Interviewer: The target is bacterial thioredoxin: MTTQDLTAAQFNDTVNGNDMVLVDFWASWCGPCRAFAPTFKAASENHPDVVFAKVDTEAEQELAAAAQIRSIPTLMAFKKGKLLFNQPGALPPAALEDLVQQLKAYEFDEATEV
The starting minibinder is: GKSLAEKLIDPKDIIEFVRLRREGKYKEAEKIPERLRKKFKGVLILYKDLYDYFRRIAKKEFPDISETEVMLNHLAFFIILQQQ

Predicted complex (target, then binder):
Amino acid sequence: MTTQDLTAAQFNDTVNGNDMVLVDFWASWCGPCRAFAPTFKAASENHPDVVFAKVDTEAEQELAAAAQIRSIPTLMAFKKGKLLFNQPGALPPAALEDLVQQLKAYEFDEATEV
Amino acid sequence: GKSLAEKLIDPKDIIEFVRLRREGKYKEAEKIPERLRKKFKGVLILYKDLYDYFRRIAKKEFPDISETEVMLNHLAFFIILQQQ
């Protein structure tokens, strides 16, 4: 499974229903977003256990506003429903790989009703 | 037992947040999770637990609220609450 498009209707089910989710907020007019897309796609092919989701901020303007997206691209990472990474800017391939490895290695004391 | 979100967030704050956003008072609404953030410093709240709680309160108080509106309000609340 490669990248998937994510809408407002699917956002909560995706974040809540998957162990690890990365979300790339992008737009077609955004040059750095287009330059990042191949890097994000390649990572998705190397990590089938992680959901790589893309939000088109032009199509999902209310979702982007609710997420406080101020610039694009912005990358978010969730693990077990906790937001662990939220930064504007594209990542080079090595940095994105490092982020994914850190996400996989991250351990909660108690991932319960806390 | 109750989630941490249920223990630390008064339903009245959720209700007022949604009401203010419905009235277009976004800056006023943002102050609510900003005030609460101090109680959650160093605490990670599960997105699902806050969503389940938020949804239950919002649907009770605003019976015709759509699932999309609940999601958008919850996301806005969650993001502001988790900001450093």

Designer: Every structure and outcome here comes from computation, and none reflects a measured affinity.

Interviewer: What does V43I do?

Designer: Val43 lies in a binder loop, with no contacts to go by because the starting complex is too uncertain. The new design is predicted to bind far more tightly and becomes the running best. Ile43 makes no consistent target contact, so any explanation is probably indirect, such as a steadier loop.

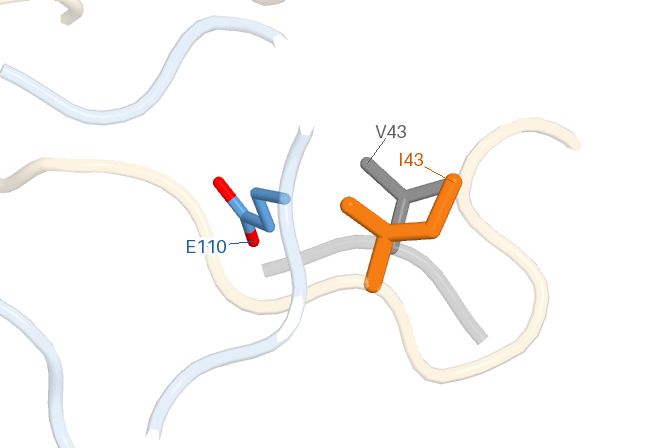
V43I near target Glu110, with the old side chain gray, the new one orange and target residues blue. The close-ups each come from a single predicted structure, whose polar contacts are dashed; the text goes by what most predictions agree on, which may be fewer bonds.

Interviewer: And I45V, in the same loop?

Designer: Ile45 only grazes the target's Gly81 and Lys82. Predicted affinity is much lower with valine, and the binder's placement becomes uncertain. Such faint contacts don't explain the drop.

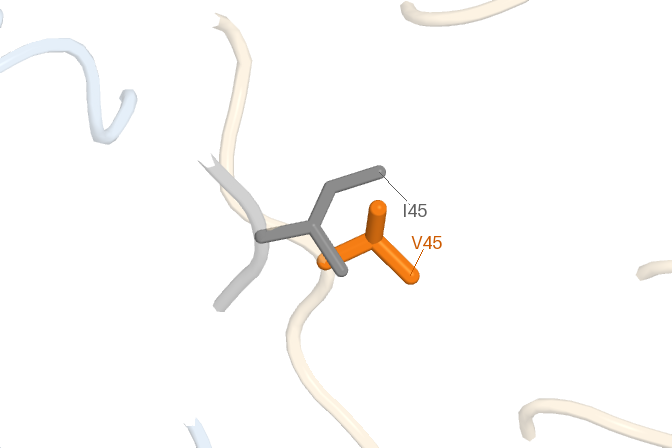
I45V, with no target residue close enough to draw.

Interviewer: What about Y47Q, in the binder's fourth helix?

Designer: Tyr47 rests against target Phe11, Asn12 and Val15, hydrogen-bonds to Asn12, and forms a backbone-to-backbone hydrogen bond with Gly81. This design is expected to be a far weaker binder, with no reliable pose. Glutamine can hydrogen-bond, but probably cannot cover that largely nonpolar patch as a ring does.

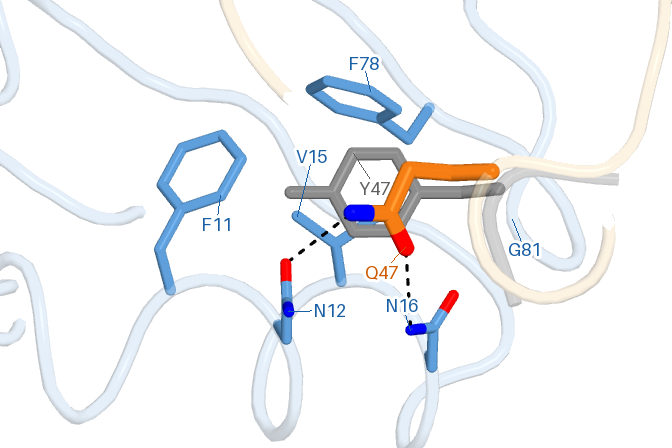
Y47Q with target Phe11, Asn12, Val15, Asn16, Phe78 and Gly81.

Interviewer: How does I43F fare?

Designer: The loop's Ile43 has no regular partner on the target. The replacement is computed to be highly unfavorable, leaving the docking unresolved. A bulky ring may disturb the loop.

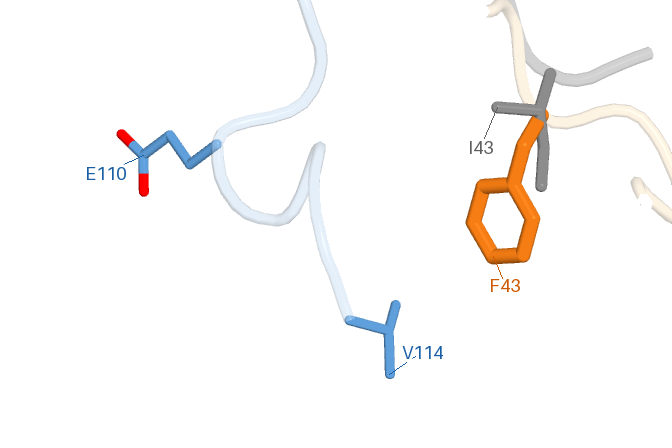
I43F near target Glu110 and Val114.

Interviewer: What happens with Q82K, in the binder's fifth helix?

Designer: Gln82 just brushes target Leu83. With lysine, the design is far inferior by the score and has no dependable placement. Added positive charge could matter, but the contacts offer no explanation.

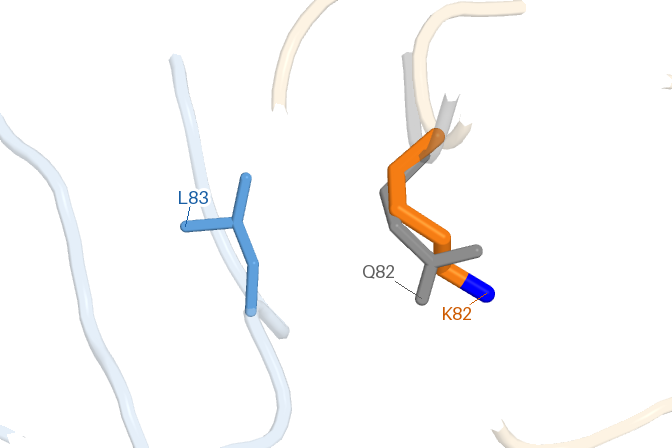
Q82K beside target Leu83.

Interviewer: And L44Y, back in the loop?

Designer: Leu44 leans on target Lys82. The design is predicted to bind much more weakly. Tyr44 keeps that contact, while binder Tyr47 gains target Asn16 and Phe78, and binder Met71 gains Asn12. However, binder Leu46 and Leu72 lose Gly81 and Ala66, respectively. The larger ring may shift the whole binder into a poorer fit.

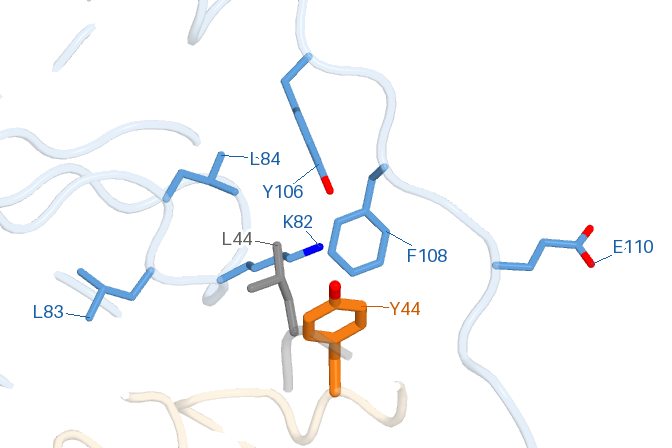
L44Y with target Lys82, Leu83, Leu84, Tyr106, Phe108 and Glu110.

Interviewer: What comes of I45L?

Designer: Ile45 skims target Gly81 and Lys82, and its replacement is computed to be very unfavorable. Leucine makes the same faint contacts. Since valine also fares poorly, the loop may need both isoleucine's size and its branching.

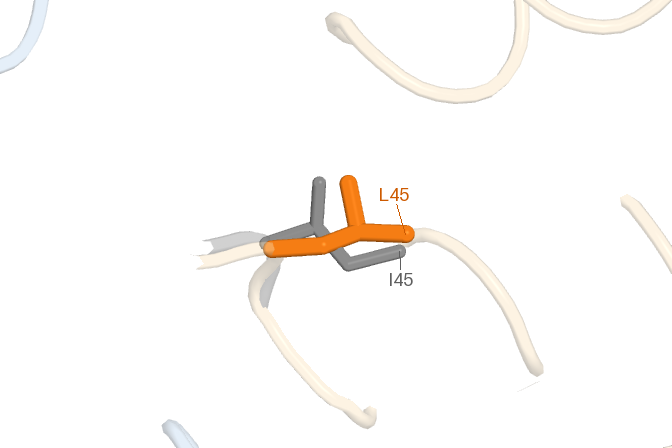
I45L, with no target residue near enough to show.

Interviewer: Where does L44S lead?

Designer: The loop's Leu44 lies against target Lys82. Predicted affinity is far lower with serine. That contact survives, but binder Leu46 again loses target Gly81. Taken with tyrosine, this suggests a preference for a medium-sized nonpolar side chain.

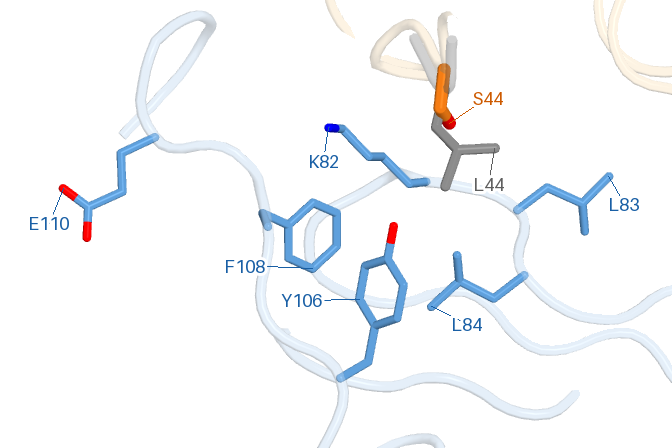
L44S with target Lys82, Leu83, Leu84, Tyr106, Phe108 and Glu110.

Interviewer: What about Y51T, in the fourth helix?

Designer: Tyr51 sits against target Asn12. A much weaker binder is expected, and its position becomes unclear. Threonine may be too short to reach, and its branching near the backbone suits helices poorly.

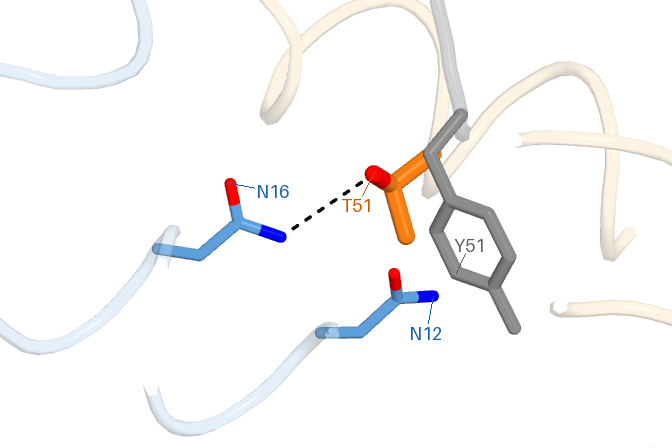
Y51T with target Asn12 and Asn16.

Interviewer: And I43Y?

Designer: Ile43, in the loop, makes no lasting target contact. The tyrosine design is far inferior by the score, with no trustworthy pose. As with phenylalanine, the ring may not fit the loop, so isoleucine stays.

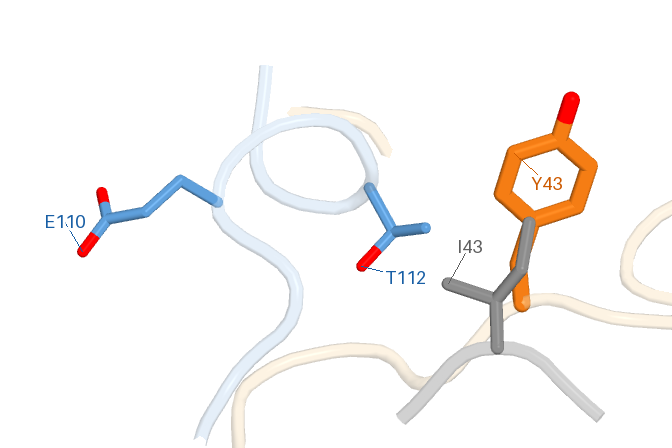
I43Y near target Glu110 and Thr112.

Interviewer: What does Y51L do?

Designer: Here the helical Tyr51, which contacts target Asn12, gives way to leucine. Predicted affinity is much higher, making this the running best. Leu51 still meets Asn12, so the contacts don't explain the gain. Leucine favors helices, and may fit more neatly than tyrosine while reaching farther than threonine.

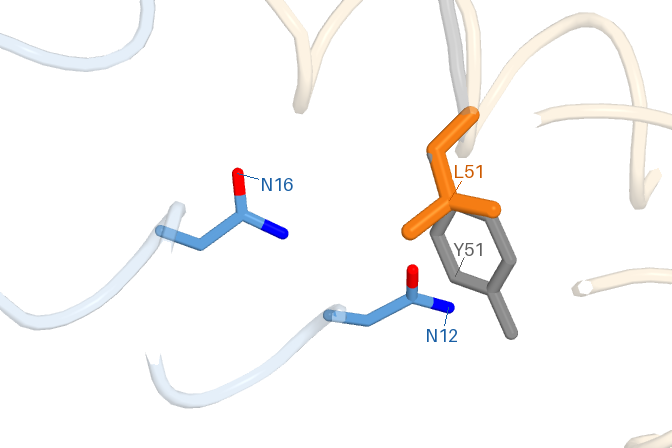
Y51L with target Asn12 and Asn16.

Interviewer: How about Q82F?

Designer: Gln82, in the fifth helix, has only a glancing contact with target Leu83. The design is predicted to bind far more weakly and cannot be placed reliably. Offering that leucine a nonpolar neighbor apparently isn't enough.

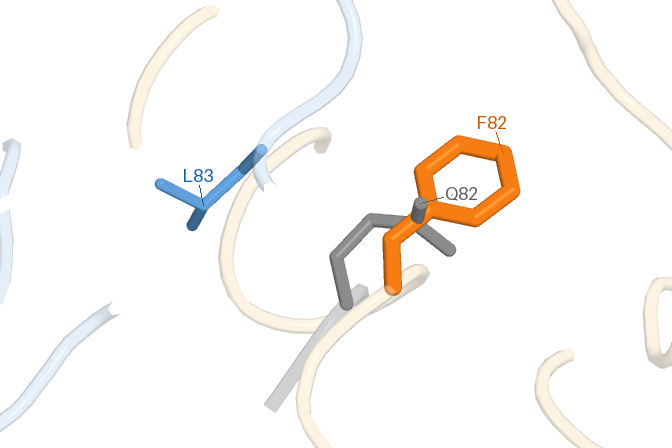
Q82F beside target Leu83.

Interviewer: And L72V, in the same helix?

Designer: Leu72 nestles against target Glu62 and Ala66. Valine is computed to be strongly unfavorable, and the complex becomes uncertain. It is shorter and less suited to helices, which could loosen the fit.

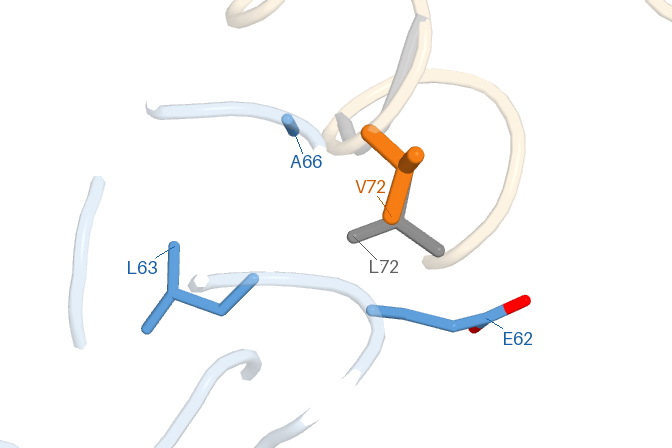
L72V with target Glu62, Leu63 and Ala66.

Interviewer: What happens with Q82V?

Designer: Binder Gln82 is only lightly in touch with target Leu83. This design is expected to be a much weaker binder, again without a clear pose. Charged, aromatic and small branched replacements all do poorly here, for reasons the contacts don't reveal.

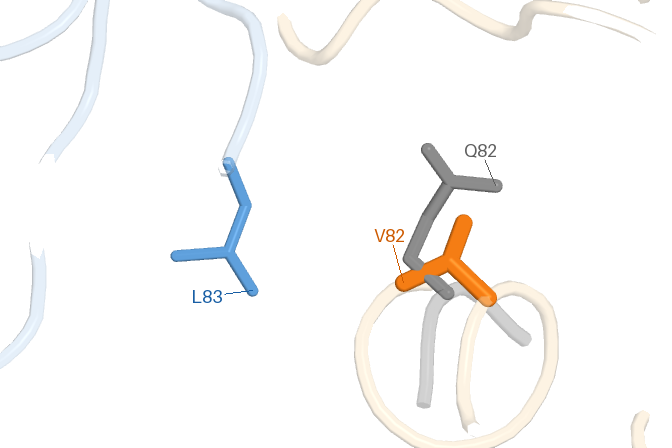
Q82V beside target Leu83.

Interviewer: What about M71S, also in the fifth helix?

Designer: Met71 spans target Ala8, Asn12 and Leu63. With serine, predicted affinity is far lower and the docking is in doubt. A short polar side chain probably cannot bridge the two target helices as flexible, nonpolar methionine does.

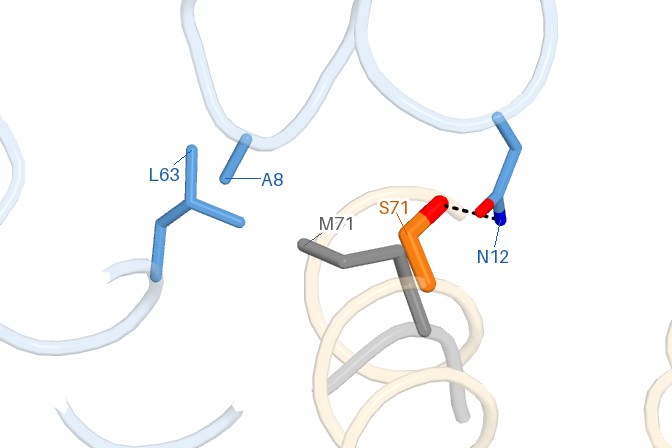
M71S with target Ala8, Asn12 and Leu63.

Interviewer: And L72H?

Designer: Leu72 presses against target Glu62 and Ala66. By the score, histidine is far inferior. It keeps both contacts, but binder Ala76 loses Ala66. Its flat, polar ring may seat the helix less snugly, so both length and nonpolar shape seem to matter here.

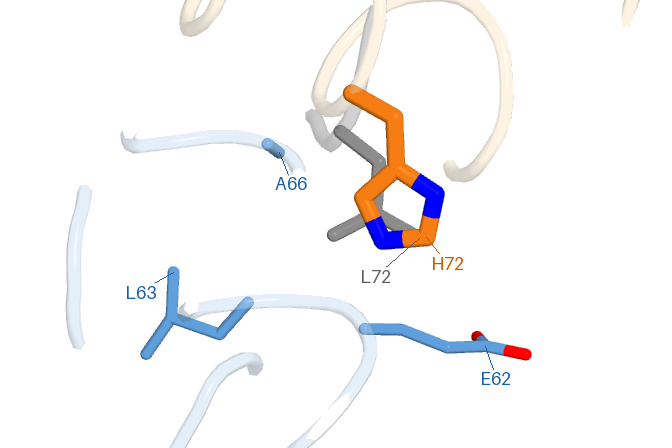
L72H with target Glu62, Leu63 and Ala66.

Interviewer: How does L75F fare, one helical turn along?

Designer: Leu75 tucks against target Phe11, Ala66 and Ala67. The design is predicted to bind more weakly. Phe75 keeps those partners and adds Leu63 and Met76. Elsewhere, binder Glu30 hydrogen-bonds to target Gln68, binder Leu44 reaches Leu84, and the two chains' Phe78 residues meet, but binder Leu72 loses Ala66. The ring may wedge the helix outward, so extra contacts need not mean a better fit.

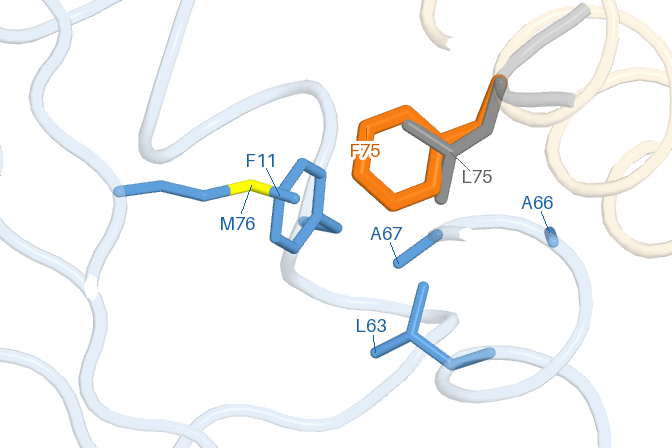
L75F with target Phe11, Leu63, Ala66, Ala67 and Met76.

Interviewer: What does L46D do in the loop?

Designer: Leu46 rests on target Gly81. The design is expected to be a stronger binder and becomes the running best. Asp46 contacts target Lys82 and forms a salt bridge with it. Binder Leu44 also gains target Leu84 and Tyr106, and the Phe78 residues meet. Pairing opposite charges is the likely benefit, perhaps helped by a better-seated loop.

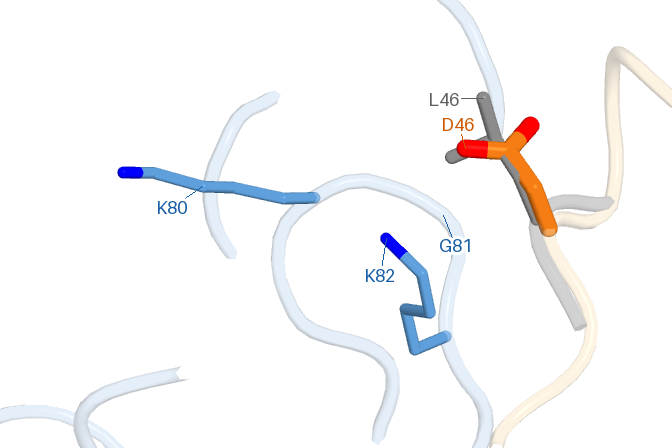
L46D with target Lys80, Gly81 and Lys82.

Interviewer: And L75Q?

Designer: Leu75 joins the fifth helix to target Phe11, Ala66 and Ala67. Glutamine is computed to be very unfavorable, with no convincing pose. Its amide would probably be buried without hydrogen-bonding partners. This patch seems to want a nonpolar side chain smaller than phenylalanine.

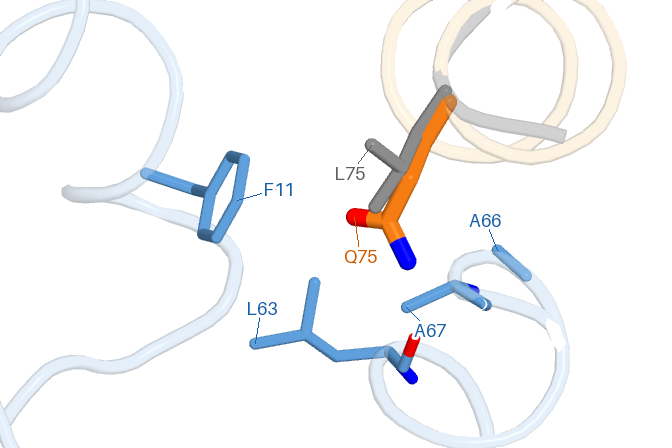
L75Q laid onto the earlier design's pose, with target Phe11, Leu63, Ala66 and Ala67.

Interviewer: Which design is best overall?

Designer: The one carrying V43I, Y51L and L46D. It has a confidently modelled interface and is predicted to bind far more tightly than the start.

Its sequence is: GKSLAEKLIDPKDIIEFVRLRREGKYKEAEKIPERLRKKFKGILIDYKDLLDYFRRIAKKEFPDISETEVMLNHLAFFIILQQQ

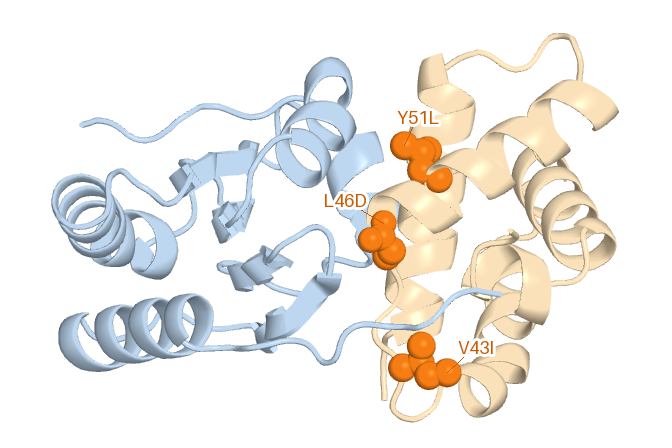
The final complex, with the target pale blue, the binder pale orange and side chains that differ from the start as orange spheres.

Interviewer: What does this target want from a binder?

Designer: The predictions favor closely fitted nonpolar side chains against its helices: binder Met71 across target Ala8, Asn12 and Leu63, Leu72 against Glu62 and Ala66, and Leu75 against Phe11, Ala66 and Ala67. Binder Ala76, Phe78, Ile79 and Ile80 extend that face, though no replacement probes them. Around target Asn12, the preference is for binder Tyr47, which combines a ring with hydrogen bonding, and Leu51 beside it.

In the binder's loop, the predictions favor an acidic residue at 46 facing target Lys82, and Leu44 against Lys82, Leu84, Tyr106 and Phe108. They also favor keeping binder Ile43, Ile45 and Gln82, despite little or no target contact. They argue against shortening the main nonpolar side chains or making them polar, and against aromatic rings at binder positions 43, 44, 72, 75 and 82.